Tuning a nanobody against the toxin RelE

We start with a nanobody of 126 residues that sits against the strands and neighboring loops of a bacterial protein, the addiction module toxin RelE. It uses all three binding loops, CDR1, CDR2 and CDR3, and a little of its framework. Nothing here is measured in a laboratory: the structures and all effects on binding are a model's predictions.

The target sequence is: MFTVEYSKPARKALKAMPRNSAKLIFEKIEALAVDPFAANNNVRKLTQHPGYRLRVGDWRVVYLVQEEALLIAVVRIASRGDVYQ

The starting nanobody is: QVQLQESGGGLVQPGGSLRLSCAASGFTFKDAMMYWVRQAPEKGLEWVSTIIFKDSNKYYKDSVKGRFTVSRDNAKNTLYLQMNSLKPEDAAQYYCAKPRDDSGIVLLENDDLYYRGQGTQVTVSS

Predicted structure:
């Protein structure tokens, strides 16, 4: 089972979003941490980037996996359309 | 105003070494994910390496693993790339990059989402 760490921006996003959205995101990330490489239709490997993107409803979670440390680093959580903020 | 300035490029023989530096200002360097990317003539941008908040969180393109080492000195606001065992296919203009906001990532498909410097040239020839 992988340990999950959240960046400062990711923690800020979680605090700012509706509570039920944050709860669902935590649940999906905890499920991901059991085996981040298991088949999952909501996960996509980013191109020309070391990270992955997990879709949770209207939210997108970007994370990196450090296999040797059994660590998932969540680096960004944003809703669809936040690209222009 | 974000500024990134790469240096340390040059001409080396195959098997040689170079250390690139990226001097950064205009943002909180210690909080930023930092990237090295490169562009060979007539080719697109290619991701090389990423370091997130600490020196222990480093990621590399497969073809450079074991030869390149990314590091950062948060006290000096400087990003480094140590390149060993250089090959002709490593010849390129090397850029450091940071996401446009602190929570973002660098996606090479969209230049509007990140900053990069002017680059530094690495040439590998016999």
């Amino acid at each position: 089972m992988f340990t999950v760490e959240y960046s400062k921006p990711a923690r800020k996003a979680l605090k700012a979003m509706p509570r039920n959205s944050a709860k669902l995101i935590f649940e999906k990330i905890e499920a991901l941490a059991v085996d981040p490489f298991a088949a999952n239709n909501n996960v996509r490997k980013l191109t020309q980037h070391p990270g992955y993107r997990l879709r949770v409803g209207d939210w997108r979670v970007v994370y990196l996996v450090q296999e040797e440390a059994l660590l998932i680093a969540v680096v960004r959580i944003a809703s669809r359309g936040d690209v222009y903020q | 105003q974000v500024q990134l300035q790469e240096s340390g490029g040059g001409l080396v023989q195959p098997g040689g070494s170079l250390r690139l530096s990226c001097a950064a200002s205009g943002f909180t360097f210690k909080d930023a994910m930092m990237y090295w990317v490169r562009q060979a003539p007539e080719k697109g941008l290619e991701w090389v390496s990423t370091i997130i908040f600490k020196d222990s969180n480093k990621y590399y393109k497969d073809s450079v693993k074991g030869r390149f080492t990314v590091s950062r000195d948060n006290a000096k606001n400087t990003l480094y790339l140590q390149m060993n065992s250089l090959k002709p296919e490593d010849a390129a203009q090397y850029y450091c990059a940071k996401p446009r906001d602190d929570s973002g990532i660098v996606l090479l498909e969209n230049d509007d989402l990140y900053y990069r410097g002017q680059g530094t040239q690495v040439t590998v020839s016999s």

Residues are numbered sequentially along each chain, without an antibody scheme. In CDR1, Asp31 forms a salt bridge with the target's Lys8, Met33 rests on its Val75, and Tyr35 lies against and hydrogen-bonds to its His49. In CDR2, Phe53 meets the target's Ser7, Ser56 makes a backbone hydrogen bond to its Gln66, and Tyr59 covers its Pro50 and Leu64. In CDR3, Ile105 touches the target's His49 and Val62, and Leu108 its Gln48. Framework Trp47 leans on target Gln48 and Pro50, with a backbone hydrogen bond to the glutamine.

The first candidate carries D102V in CDR3 and is predicted to bind worse than the start. Neither aspartate nor valine holds a steady contact with RelE, so the contacts leave this loss unexplained.

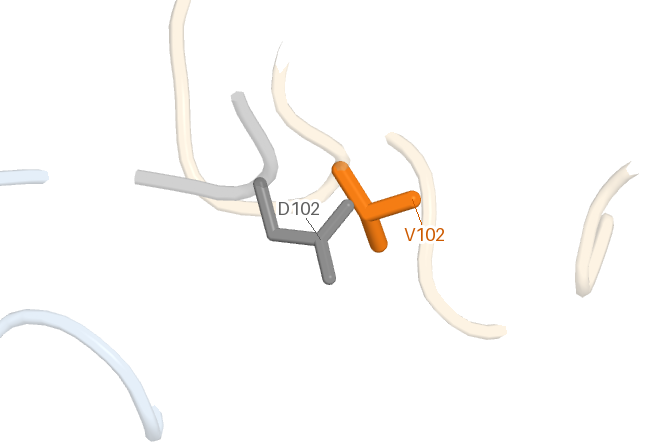
D102V has no target residue near enough to draw; in close-ups the old side chain is gray, the new one orange and target residues blue. Throughout, dashed lines are the polar contacts of just the one model drawn; the text follows the consensus of the predictions, so the two can differ.

E109G, also in CDR3, is predicted to be neutral. The glutamate only grazes target Thr47, and glycine makes no lasting contact, so there seems to be little to lose. A tie is not carried forward, and we stay with the starting design.

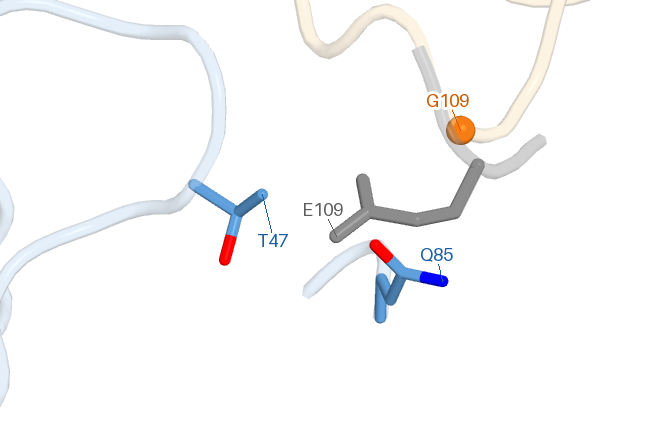
E109G is shown with target Thr47 and Gln85.

With I105E in CDR3, the candidate comes out behind in the prediction. Isoleucine lies on the target's His49 and Val62, whereas glutamate forms a salt bridge with its Arg76. The binder also loses the packing of Tyr35 on target His49 and the hold of Trp47 on target Gln48. A new charge pair apparently cannot pay for disturbing this patch.

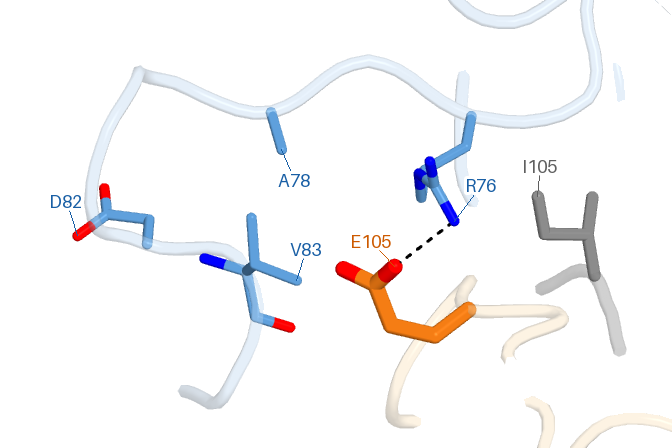
I105E appears with target Arg76, Ala78, Asp82 and Val83, the old binder laid onto the new pose.

Pairing Y35L in CDR1 with L107Q in CDR3 comes out about level in the prediction. Leu35 lacks the tyrosine's hydrogen bond and only brushes target His49, while position 107 has no steady contact either way. The pose shifts: binder Phe53 and Lys58 reach target Glu5 and Gln66, as binder Trp47 and Tyr59 let go of target Gln48 and Pro50. The gains may offset the losses.

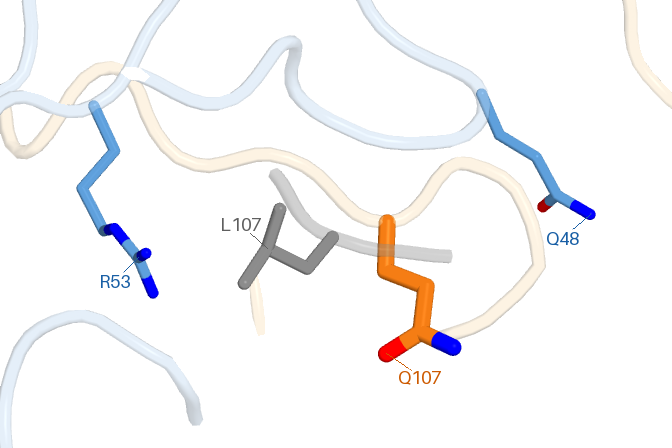
L107Q is drawn with target Gln48 and Arg53.

The CDR3 replacement L108N is predicted to be deleterious. Leucine rests against target Gln48, and the shorter, polar asparagine may cover it less well. The candidate cannot be placed reliably on RelE, so that remains an inference.

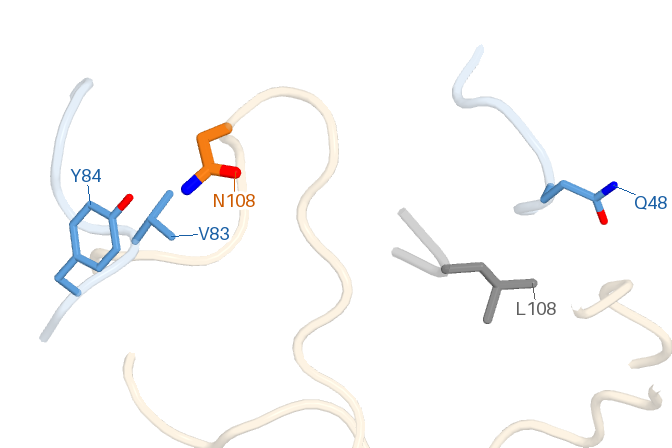
L108N, laid onto the earlier design's pose, is shown with target Gln48, Val83 and Tyr84.

In CDR2, Y59I is predicted to bind about as well as the start. Isoleucine keeps the tyrosine's contact with target Leu64 but not with Pro50. Elsewhere, binder Phe53 picks up target Glu5 and binder Asn57 engages target Gln66 and Leu71, while Trp47 comes away from target Gln48.

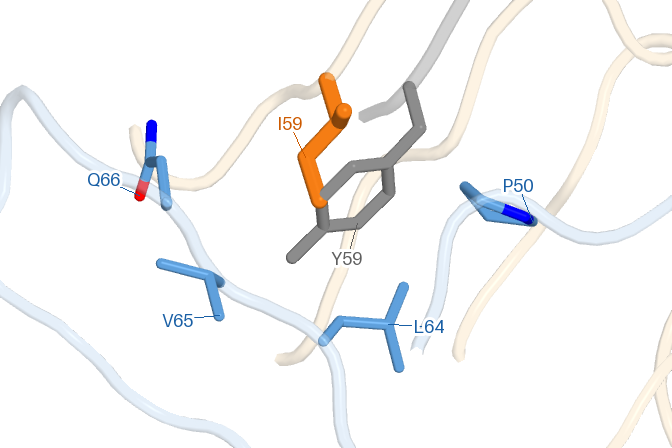
Y59I appears with target Pro50, Leu64, Val65 and Gln66.

At the same position, Y59M is predicted to be neutral. The flexible methionine spans the target's Pro50 and Leu64 and reaches its Gln66. Binder Phe53 and Lys58 gain contacts with target Glu5 and Gln66, and Trp47 stops packing against target Gln48. This surface seems to accept a sizable hydrophobic side chain with or without a ring.

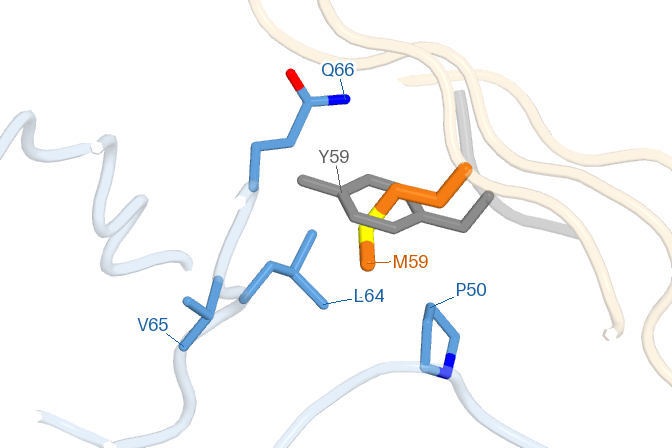
Y59M is shown with target Pro50, Leu64, Val65 and Gln66.

V106F, in CDR3, comes out behind in the prediction. Valine just skims target His49, and phenylalanine finds no steady partner. The loop may have trouble housing the ring, but the contacts offer no clear explanation.

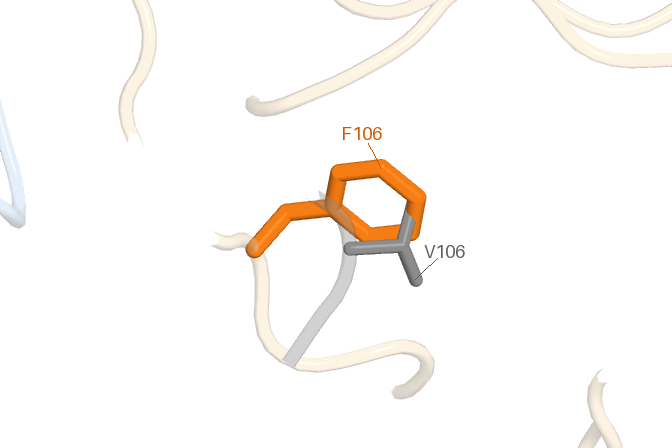
V106F is shown with no target residue close enough to draw.

A candidate combining D31L and Y35F in CDR1 is predicted to bind far worse. It removes both the charge that pairs with target Lys8 and the hydroxyl available to bond with target His49, and no trustworthy pose emerges. Either loss could matter, and we cannot separate them here.

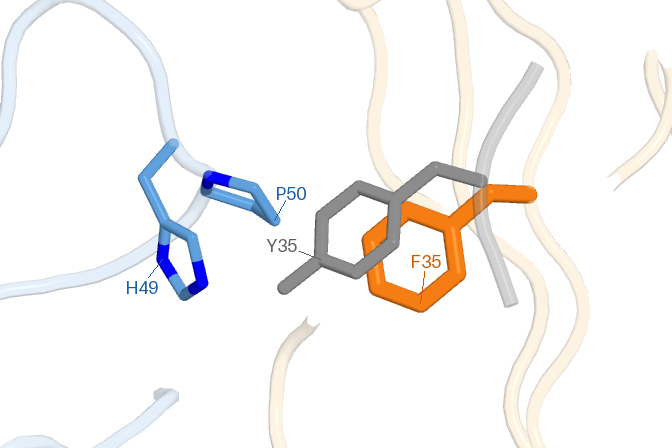
Y35F is drawn with target His49 and Pro50.

D31Y in CDR1, together with S103I in CDR3, comes out roughly even in the prediction. Tyr31 gives up the salt bridge with target Lys8. Where Ser103 hardly reaches target Arg76, Ile103 makes a backbone hydrogen bond to it and rests on target Tyr84. Binder Ile105 also gains target Val75, while Trp47 loses target Gln48. One replacement may be masking the other.

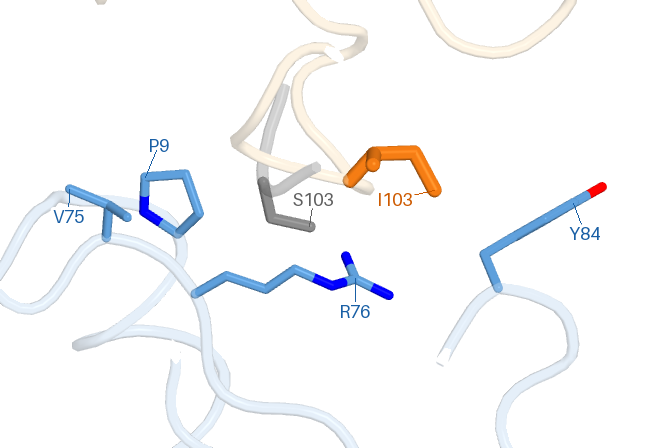
S103I appears with target Pro9, Val75, Arg76 and Tyr84.

The pair Y59D in CDR2 and L107E in CDR3 is predicted to be strongly deleterious. No dependable pose remains. Tyr59 covers target Pro50 and Leu64, where a short, charged aspartate would plausibly fit much less well than isoleucine or methionine. Leu107 has no steady contact to lose, but a charge there could contribute too.

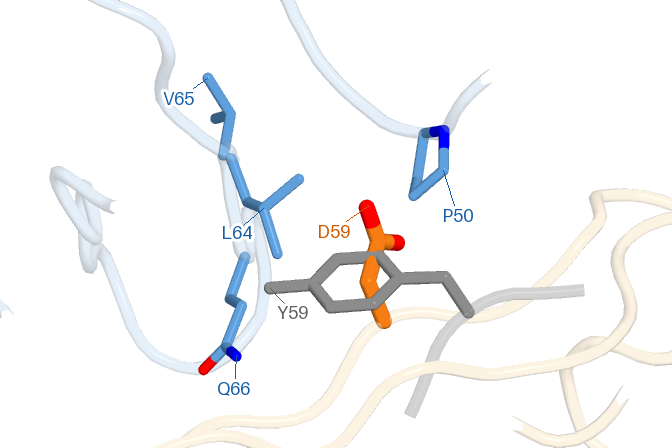
Y59D is shown with target Pro50, Leu64, Val65 and Gln66.

With S103N in CDR3, the candidate comes out far ahead in the prediction. In place of serine's glancing touch on target Arg76, asparagine makes a backbone hydrogen bond to that residue and packs against target Pro9. Binder Lys58 also gains a backbone hydrogen bond to target Gln66. The larger side chain may help seat CDR3 against the strand carrying the arginine. This becomes the best design so far, and we build on it.

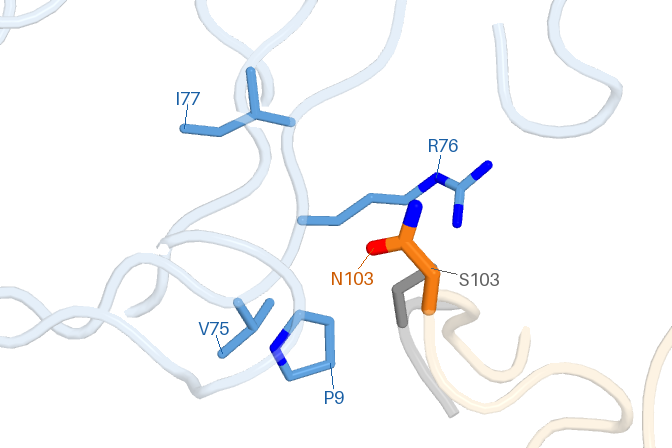
S103N is drawn with target Pro9, Val75, Arg76 and Ile77.

I52L, in CDR2, is predicted to bind better. Isoleucine sits loosely near the target's Leu64, Ala73 and Val75, whereas leucine settles onto that valine. The two side chains are equal in size and differ in branching, so the gain probably comes from shape. We carry Leu52 forward alongside Asn103.

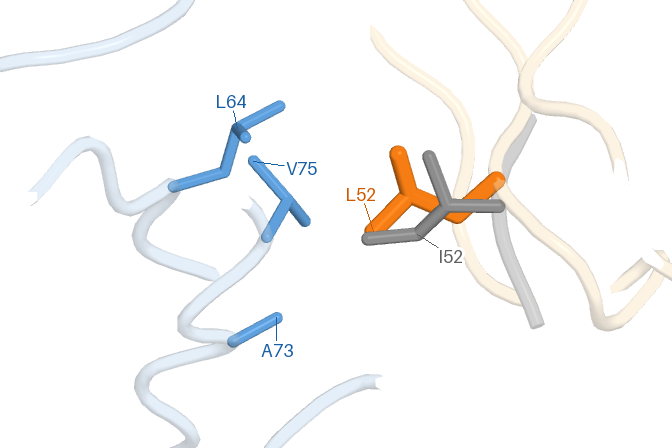
I52L appears with target Leu64, Ala73 and Val75.

N103S, a return to serine, comes out behind the best design so far in the prediction. Serine keeps the backbone hydrogen bond to target Arg76. It loses the packing on target Pro9 and a hydrogen bond that asparagine makes, in this design, to the backbone of target Ile77. That suggests the side chain matters beyond the link to the arginine.

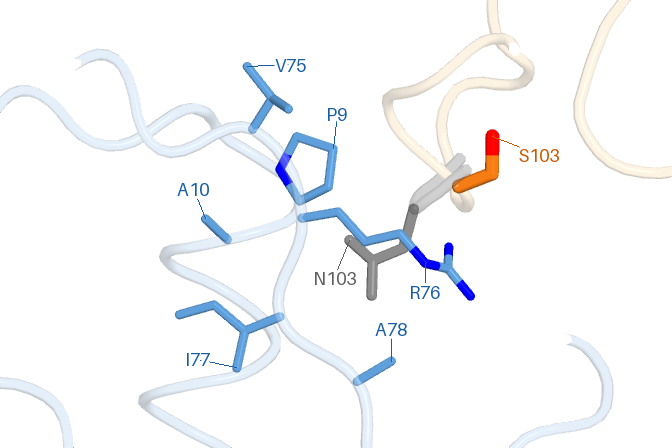
N103S is shown with target residues including Pro9, Arg76 and Ile77.

The CDR1 replacement Y35S is predicted to bind far worse. Tyrosine both covers and hydrogen-bonds to target His49, and with serine the placement of the nanobody becomes uncertain. Serine has a hydroxyl but little reach. Since leucine is tolerated here in an earlier paired candidate, the loss of bulk may be the greater problem.

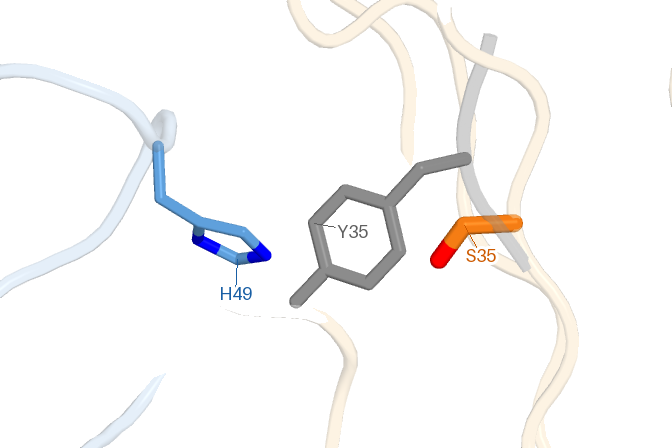
Y35S is drawn with target His49.

Back in CDR3, N103I is predicted to be neutral. Isoleucine keeps the backbone hydrogen bond to target Arg76 and trades the target's Pro9 and Ile77 for packing on its Arg76 and Tyr84. Binder Ile105 adds contacts with target Val75 and Arg76. Asn103 stays, but position 103 appears to have a nonpolar solution as well. That hints that D31Y cancels a benefit from S103I in their earlier pairing.

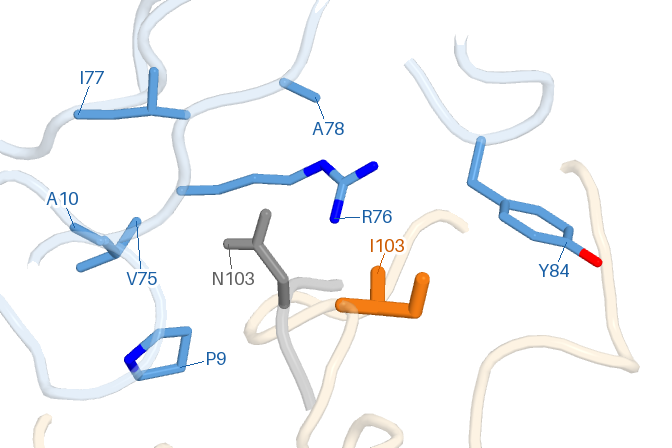
N103I appears with target residues including Pro9, Arg76, Ile77 and Tyr84.

Combining N57L in CDR2 with I105Q in CDR3 comes out far behind in the prediction. Leu57 rests on target Leu71, which asparagine only brushes, but Gln105 leaves the target's His49 and Val62 to bond with the backbone of its Asp82. The pose shifts, and binder Glu109 forms a salt bridge with target Arg53, while binder Trp47 and Thr50 lose target Gln48 and Pro50. The resemblance to I105E casts suspicion on a polar residue at 105, though this pair does not isolate it.

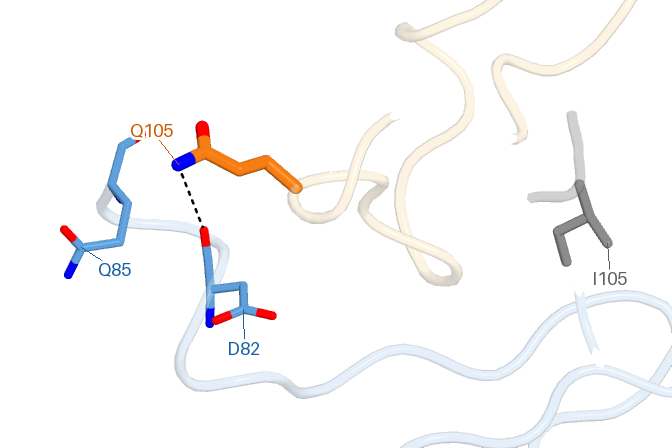
I105Q is shown with target Asp82 and Gln85, the old binder laid onto the new pose.

A candidate with F53Y and N57L, both in CDR2, is predicted to bind better. Tyr53 retains the ring's contact with target Ser7 and adds packing and a hydrogen bond with target Glu5, a natural partner for a hydroxyl. Leu57 lies against target Gln66 and Leu71, which asparagine scarcely reaches, and the binder's framework Leu45 gains a backbone hydrogen bond to target Gln48. We cannot divide the credit, and both replacements join the best design so far. The result also points to I105Q as the likelier cause of the previous loss.

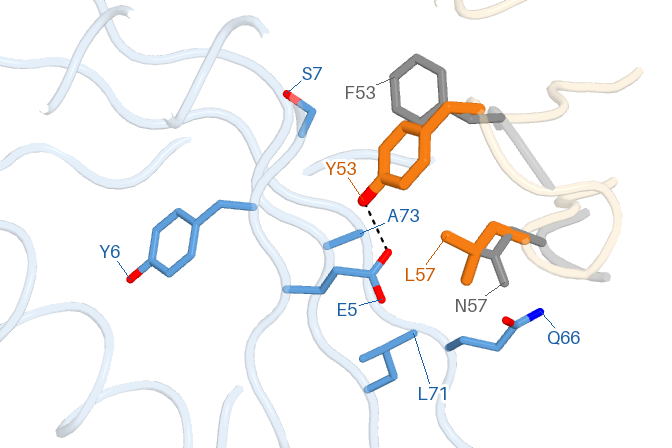
F53Y and N57L are drawn with target residues including Glu5, Ser7, Gln66 and Leu71.

P99N with D102Y, both in CDR3, is predicted to be strongly deleterious. Pro99 has no steady contact, Asp102 only grazes target Pro9, and the candidate has no reliable pose, so direct contacts explain little. Proline restricts a backbone, and either replacement might disturb the shape of the loop.

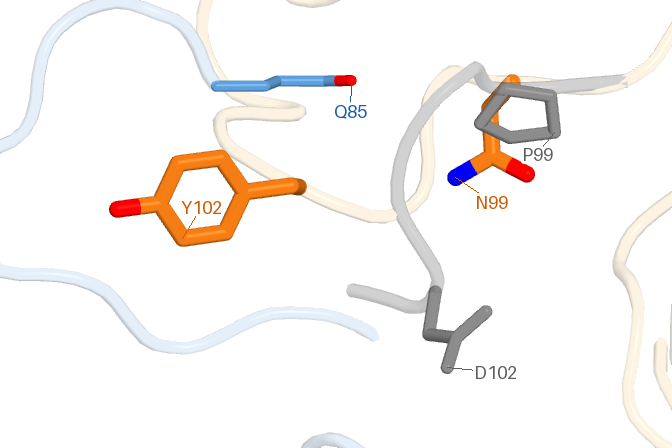
P99N and D102Y, laid onto the earlier design's pose, appear with target Gln85.

The best design overall therefore carries I52L, F53Y, N57L and S103N. It is predicted to bind far better than the start, and its interface is modelled with confidence.

Its sequence is: QVQLQESGGGLVQPGGSLRLSCAASGFTFKDAMMYWVRQAPEKGLEWVSTILYKDSLKYYKDSVKGRFTVSRDNAKNTLYLQMNSLKPEDAAQYYCAKPRDDNGIVLLENDDLYYRGQGTQVTVSS

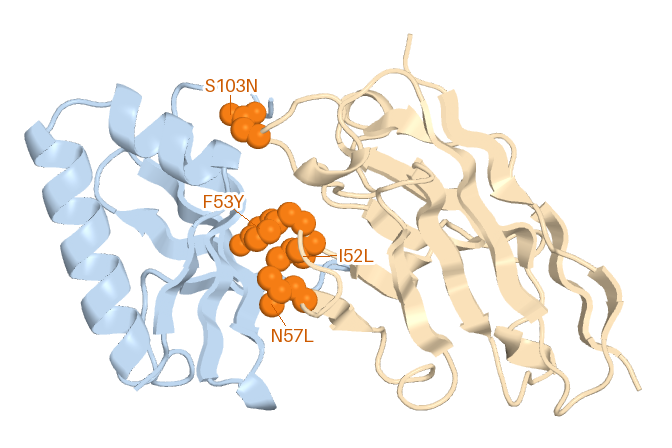
The whole final complex shows the target in pale blue and the binder in pale orange, with side chains that differ from the start as orange spheres.

So what does RelE want from a binder? Around the target's Gln48, His49 and Pro50, the predictions favor a cover of large aromatic and aliphatic side chains: the binder's Tyr35, Trp47, Tyr59, Ile105 and Leu108. Position 35 appears to need bulk, 105 and 108 favor their nonpolar residues, and 59 accepts tyrosine, isoleucine or methionine.

Along the strands, the predictions favor binder Leu52 beside Met33 on target Val75, and the pair of Tyr53 at target Glu5 and Leu57 at target Gln66 and Leu71. Binder position 103 does better with asparagine or isoleucine than with serine next to target Arg76. In the final model, binder Asp31 and Lys54 supply opposite charges for target Lys8 and Glu5.

The predictions argue against shrinking binder position 35 to serine, putting polar residues at 105 or 108, and adding acidic residues at 59 and 107 together. They also favor leaving CDR3's Pro99, Asp102 and Val106 alone, even though these residues hardly touch the target.